Scientist: The binder covers a stretch of strands and neighboring loops on the AMIN-like domain-containing (lipo)protein from Corynebacterium.

The target's sequence is: MIPIGMIVGNYDDYDQVTINFAGTNTPEWTAEYIDNPTQQGSGRPIKYDGDHALNLYIKNVAMPFEVGRDDPNLSPVPGIGSAVSEVRSGGTFEGQAQFVIGLKDSKHPYKVHTEQNPTRLIIDVQH

The starting design, a 63-residue minibinder, is: MKVRFTPVEKRGDATNYLVEFFDDDGRPLGIVAMLPVPDEVTDADRFLLARLRSFGFDVSLLN

Co-folded model of the target and the binder:
């Protein structure tokens, strides 16, 4: 399973971040607010656009070459709603992918769930 | 569902495209993505539509 895309939506009561995957495994995830996120392994700071950062960690992720795929080359996606300022990849280290969701103003309440066909991880960030 | 592709920056051997989503009437859905297109690709629209369809979207170009 590898991440292949990021999508940001602005809805009536929440902004939505979607992480798209190639593969059929169910994503295993953890999420935590960390305002000064660092890259896994190197410990280098991850710059983001926003006042707060929601850090998302996804386990059991392969490198693209391990599954015969090109590097997805994930670029940051700007937010277009009142809660999410951007979403960016923090890279993959030892089978764990990191994403940083920059948030406007406050540490908004959020919910995370998964969908299949195709596999995706969905984060609803309340307004 | 309709989409608009806008080239926004070069990144290595690819160009990043902003992807904007619209309903069938051409109204903005408030949904965006950022997708790279390799420089060797000659038909960026076809490439991007195929990538979005792999995400499960049923999309065509906005006029």
């Amino acid at each position: 399973m590898i991440p292949i895309g990021m999508i940001v939506g602005n809805y009536d009561d929440y902004d939505q971040v979607t992480i798209n995957f190639a593969g059929t495994n169910t994503p295993e995830w953890t999420a935590e607010y960390i305002d000064n996120p660092t890259q896994q392994g190197s410990g280098r700071p991850i710059k983001y656009d926003g006042d707060h950062a929601l850090n998302l960690y996804i386990k059991n992720v392969a490198m693209p070459f391990e599954v015969g795929r090109d590097d997805p080359n994930l670029s940051p996606v700007p937010g277009i709603g009142s809660a999410v300022s951007e979403v960016r990849s923090g890279g993959t280290f030892e089978g764990q992918a990191q994403f940083v969701i920059g948030l406007k103003d406050s540490k908004h309440p959020y919910k995370v769930h998964t969908e299949q066909n195709p596999t995706r991880l969905i984060i609803d960030v309340q307004h | 569902m309709k989409v608009r592709f806008t080239p926004v920056e070069k990144r290595g051997d690819a160009t990043n495209y902003l992807v904007e989503f619209f309903d069938d009437d051409g109204r903005p859905l408030g949904i965006v993505a950022m997708l790279p297109v390799p420089d060797e690709v000659t038909d960026a629209d076809r490439f991007l539509l195929a990538r979005l369809r792999s995400f499960g979207f049923d999309v065509s170009l906005l006029n």

How do they meet?

Colleague: The binder's third strand pairs with the target strand around Val8, its helix lies against target Ile4, and its first two strands reach the target loop carrying Asn73 and Ser75. All the structures and binding outcomes here are computed, not measured.

Scientist: Does Asn16 to His, in the binder's second strand, improve complementarity with the target?

Colleague: Yes, predicted binding improves greatly. Asn16 only hydrogen-bonds to target Ser75, whereas histidine bonds to and packs against both Ser75 and Asn73. A flat ring with polar nitrogens seems well suited to this polar loop. This mutant becomes the baseline.

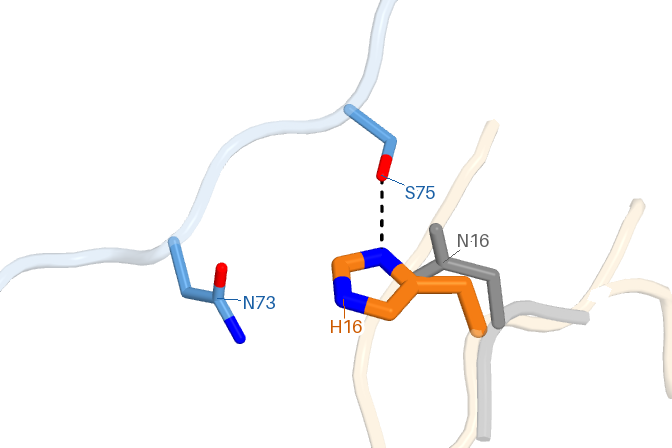
Binder Asn16 to His beside target Asn73 and Ser75, with the old side chain gray, the new one orange and target residues blue. Throughout, dashed lines are the polar contacts of just the one model drawn; the discussion ignores those that don't recur across predictions.

Scientist: Can you tell me whether Pro36 to Ile, in the third strand, damages the interface?

Colleague: Yes, predicted binding suffers badly. Isoleucine adds target Ser75 to proline's contact with Asn73, but binder His16 stops packing on both. The larger side chain may compete for the same loop. Pro36 stays.

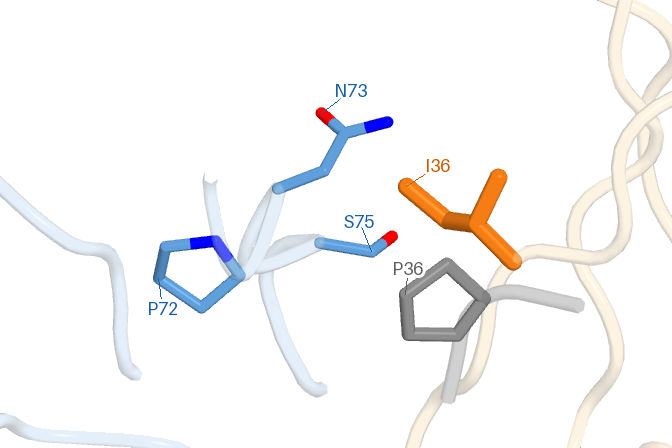
Pro36 to Ile, with target Pro72, Asn73 and Ser75.

Scientist: Is the Phe55 to Leu mutant, changed in the helix, predicted to be the better binder?

Colleague: No, it's predicted to be worse. Phenylalanine covers target Ile4, Gly5, Ile7 and Asn20, while leucine reaches only Ile4 and Asn20. Glycine leaves the strand's surface open, which probably suits a broad ring.

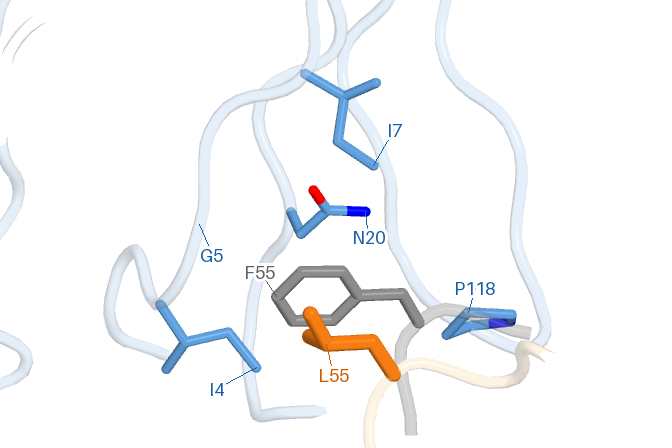
Phe55 to Leu, with target Ile4, Gly5, Ile7 and Asn20.

Scientist: Around the helix's end, are Ser54 to Phe, Phe55 to Trp and Gly56 to Met together harmful or helpful?

Colleague: Harmful, the prediction suggests. Phe54 takes over target Gly5 and Ile7, Trp55 trades the old ring's contacts for target Pro118, and Met56 finds no lasting partner. The added bulk may shift the helix, though no single substitution can be blamed.

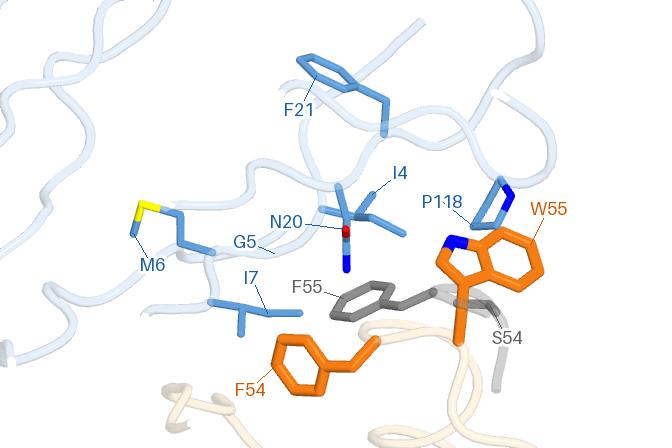
Ser54 to Phe and Phe55 to Trp, with target Ile4, Gly5, Ile7, Asn20 and Pro118.

Scientist: Does Gly30 to Pro, in the loop before the third strand, improve the fit?

Colleague: Yes, modelled binding improves. The backbone hydrogen bond to target Asn10 survives, and the ring adds packing on Asn10 and Tyr11. Proline may also steady the loop for strand pairing. It joins the baseline.

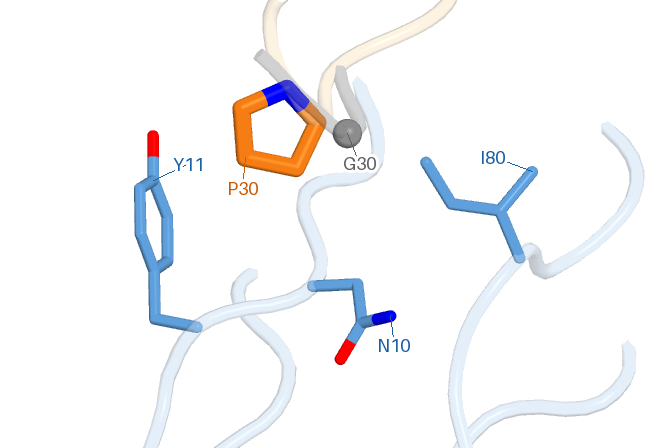
Gly30 to Pro, with target Asn10, Tyr11 and Ile80.

Scientist: Would Pro36 to Met damage the interface?

Colleague: Yes, binding is expected to suffer. Proline only grazes target Pro72 and Asn73 in this baseline. Methionine packs on Asn73, but binder His16 loses its hydrogen bond and packing there. As with isoleucine, the new contact seems to come at histidine's expense.

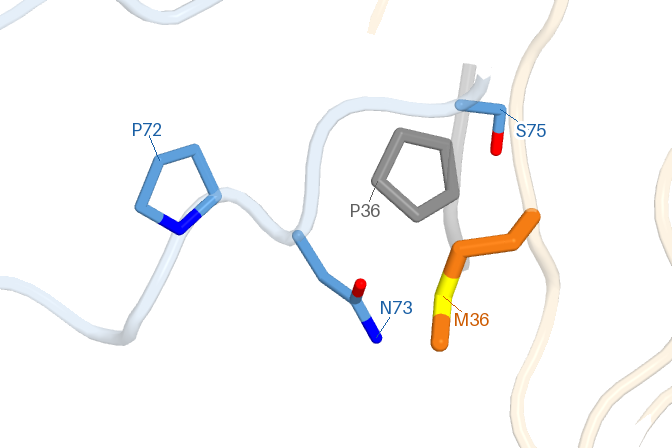
Pro36 to Met, with target Pro72, Asn73 and Ser75.

Scientist: Take Val32 to Ile and Met34 to Thr in the third strand, plus Phe57 to Met after the helix. Is that mutant predicted to bind better?

Colleague: Yes, it's predicted to be better. Ile32 keeps the backbone bond to target Val8 and extends its nonpolar packing from Ile80 to Val77 and Pro78. Thr34 still touches Val77 and swaps packing on Ser75 for a hydrogen bond to its backbone. Met57 rests on target Ile7, as phenylalanine does. The credit can't be divided, and all three enter the baseline.

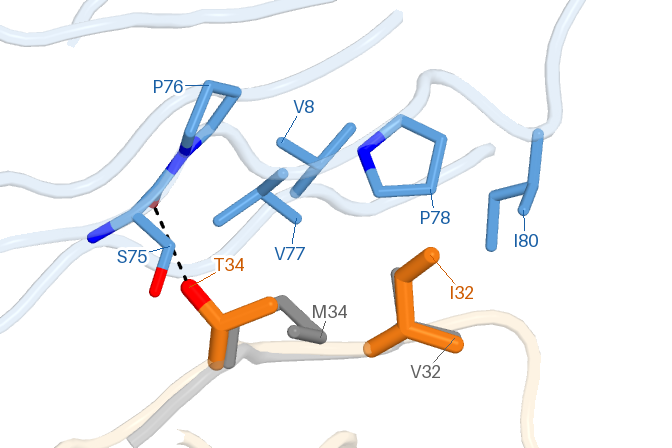
Val32 to Ile and Met34 to Thr, with target Val8, Ser75, Val77, Pro78 and Ile80.

Scientist: Is Phe55 to Tyr harmful or helpful?

Colleague: Harmful, according to the model. Tyrosine gains a hydrogen bond to the backbone of target Ile4 but loses Gly5, and binder Met57 leaves target Ile7. Accommodating the hydroxyl may pull the ring out of place.

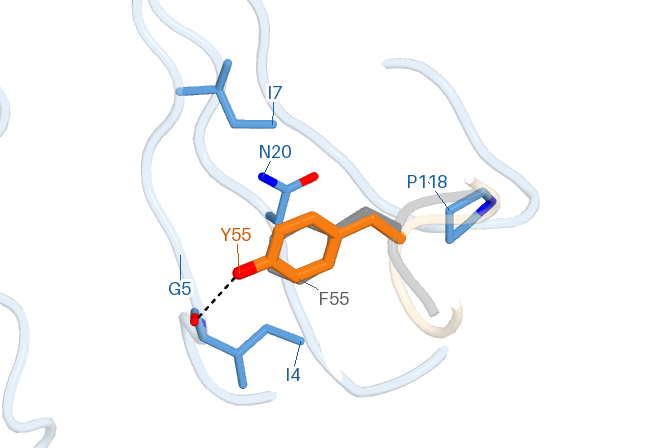
Phe55 to Tyr, with target Ile4, Gly5, Ile7 and Asn20.

Scientist: Does combining Arg11 to Tyr, in the first strand, with Pro36 to Trp and Phe55 to Ile improve complementarity?

Colleague: No, predicted binding worsens sharply. Tyr11 loses arginine's hydrogen bond to the backbone of target Leu74, and Ile55 misses Gly5 and Ile7. Trp36 trades Leu74 for packing and a hydrogen bond at Asn73, where binder His16 loses its packing. Any of these could contribute.

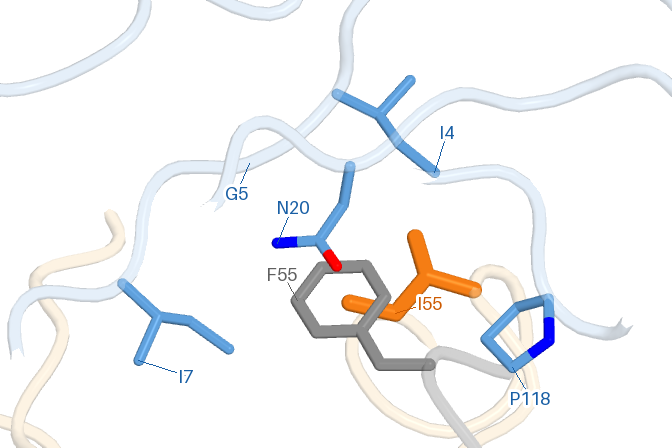
Phe55 to Ile, with target Ile4, Gly5, Ile7 and Asn20.

Scientist: Can you say whether Phe55 to Val alone damages the interface?

Colleague: Yes, computed binding suffers heavily. Valine keeps target Ile4 and Asn20 but gives up Gly5 and Ile7, and binder Met57 also loses Ile7. Though nonpolar, valine appears too short to span this patch.

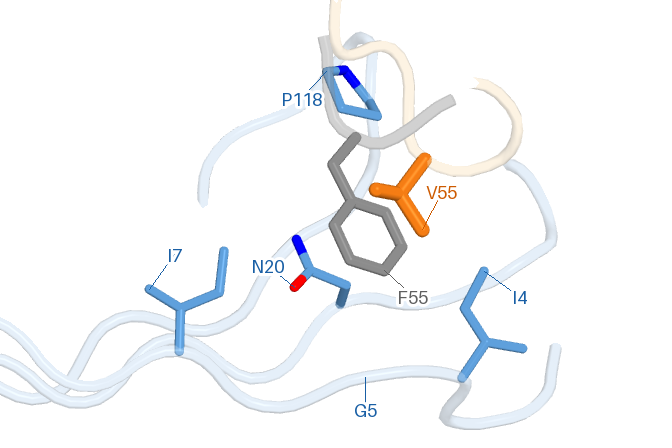
Phe55 to Val, with target Ile4, Gly5, Ile7 and Asn20.

Scientist: Is Arg51 to Gln, in the helix, predicted to give the better binder?

Colleague: No, a worse one is predicted. Arginine packs on target Ile4, while glutamine makes no stable contact. Arginine's long, flexible chain probably offers a surface for isoleucine that the shorter residue can't. Arg51 stays.

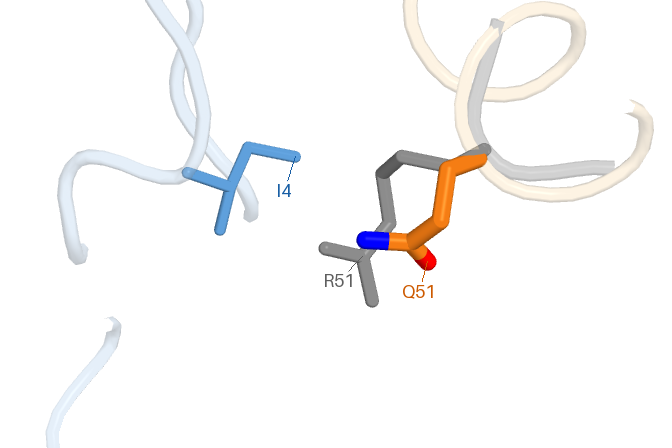
Arg51 to Gln, with target Ile4.

Scientist: Are Arg11 to Lys, Arg51 to Val and Phe55 to Arg together harmful or helpful?

Colleague: Very harmful, by the prediction. Lys11 keeps the charge but loses the bond to target Leu74, and Val51 loses Ile4. Arg55 touches Ile4 and bonds to its backbone but abandons Gly5, Ile7 and Asn20. The losses may add up, but their shares are unknown.

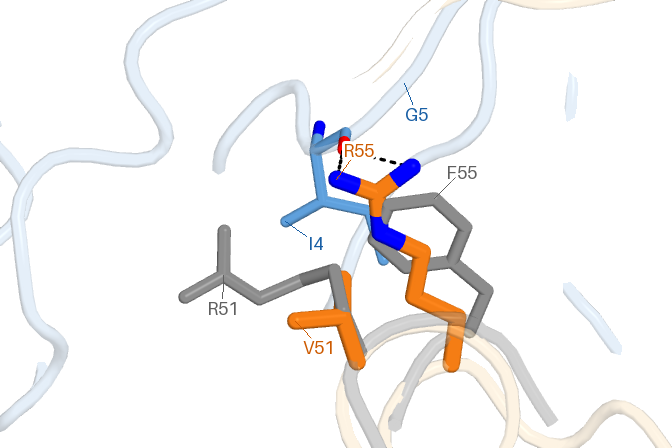
Arg51 to Val and Phe55 to Arg, with target Ile4 and Gly5, the old binder laid onto the new pose.

Scientist: Does the mutant with Pro30 to Met, Thr34 to Ser and Met57 to Phe fit the target better?

Colleague: No, predicted binding is far worse. In the baseline, these positions touch target Asn10, Ser75, Val77 and Ile7. The mutant can't be placed reliably on the target, so contacts can't explain the drop.

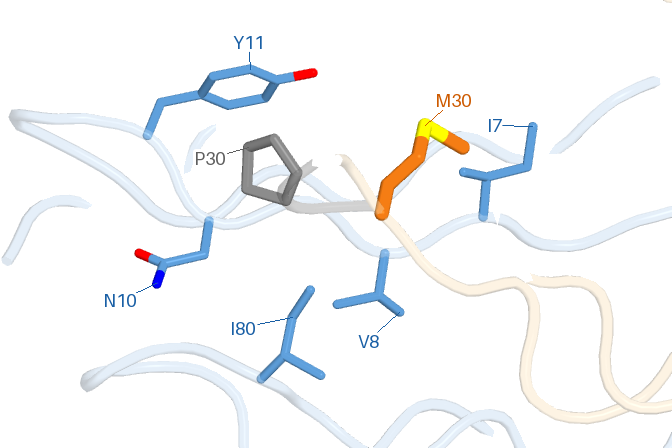
Pro30 to Met, with target Val8, Asn10 and Tyr11, the mutant laid onto the baseline's pose.

Scientist: Would Pro30 to Ala and Phe55 to Asn, with Ala33 to Gly in the third strand, damage the interface?

Colleague: Yes, binding is expected to suffer severely, and the binder's placement is again uncertain. All three shrink side chains that rest on target Asn10 or the patch around Ile7. Glycine also tends to loosen strands, but these explanations are guesses.

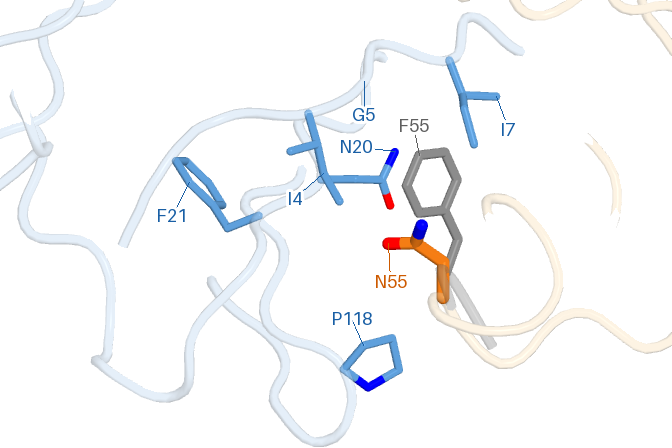
Phe55 to Asn, with target Ile4, Gly5, Ile7 and Asn20, the mutant laid onto the baseline's pose.

Scientist: Is the Arg51 to Phe mutant predicted to bind better?

Colleague: No, it's predicted to be much worse. The ring only brushes target Ile4, binder Phe55 loses Gly5 and Ile7, and Met57 loses Ile7 too. A rigid ring here may disturb how the helix sits.

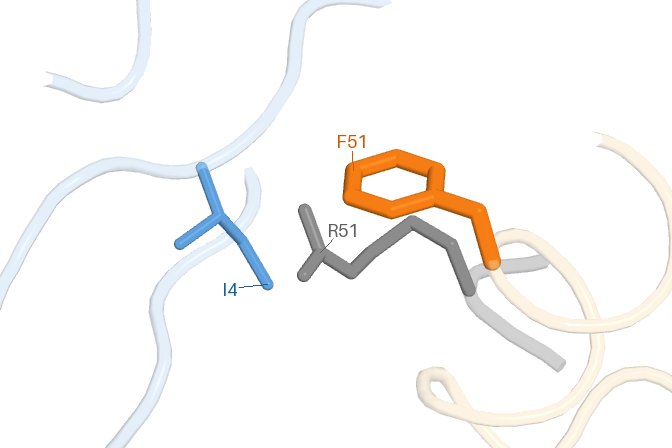
Arg51 to Phe, with target Ile4.

Scientist: Is Pro30 to Val harmful or helpful?

Colleague: Harmful, in the model. Valine keeps the bond and packing at target Asn10 and touches Tyr11, but binder Ile32 loses target Val77 and Pro78. Proline's advantage may therefore lie in shaping the backbone, beyond simply filling space.

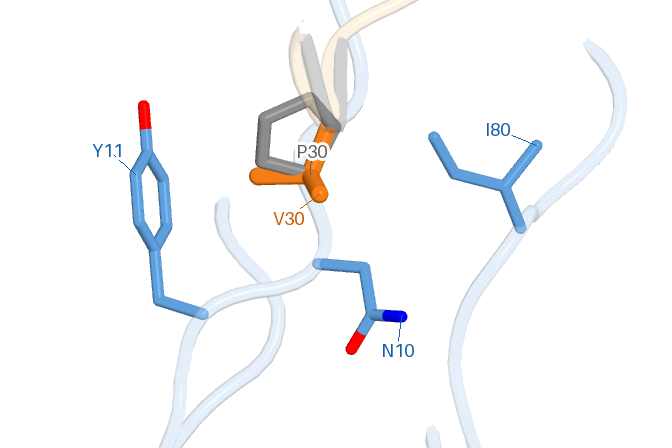
Pro30 to Val, with target Asn10, Tyr11 and Ile80.

Scientist: Does Ala14 to His, in the second strand, improve complementarity?

Colleague: No, predicted binding is about unchanged. Alanine scarcely reaches target Asn73, while histidine hydrogen-bonds to it. That bond may merely replace one with water. The baseline keeps Ala14.

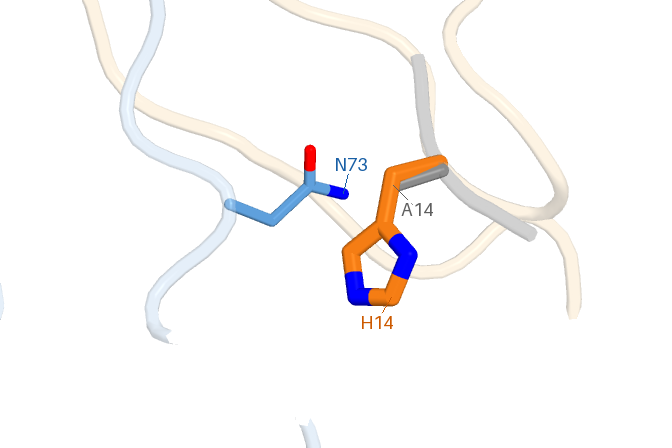
Ala14 to His, with target Asn73.

Scientist: Which design comes out best overall?

Colleague: The one carrying Asn16 to His, Gly30 to Pro, Val32 to Ile, Met34 to Thr and Phe57 to Met. It is predicted to bind far better than the starting design, with a confidently modelled interface.

Its sequence is: MKVRFTPVEKRGDATHYLVEFFDDDGRPLPIIATLPVPDEVTDADRFLLARLRSFGMDVSLLN

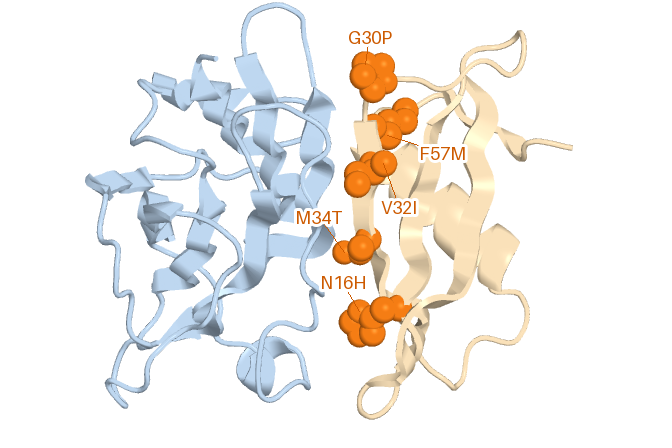
The final complex, with the target pale blue, the binder pale orange and side chains that differ from the start as orange spheres.

Scientist: So what does this target want from a binder?

Colleague: The predictions favor backbone pairing with target Val8 and Asn10, with a rigid proline at binder position 30. Alongside, nonpolar Ile32 covers target Val77, Pro78 and Ile80, and Thr34's side chain bonds to the Ser75 backbone, though those two are supported only as a group with Met57.

At the target's Asn73 to Ser75 loop, they favor a polar ring, His16, with compact Pro36 nearby. Binder Arg11 and Asp13 also sit in the modelled interface, bonding to the backbone of target Leu74 and forming a salt bridge with target Arg69, respectively.

Over target Ile4, Gly5, Ile7 and Asn20, they favor phenylalanine's plain ring at 55, with long, flexible Arg51 on Ile4 and nonpolar Ala33 and Met57 on Ile7. They disfavor smaller or more polar residues at 55, a shorter chain or rigid ring at 51, bulk at 36, and new contacts that displace existing ones.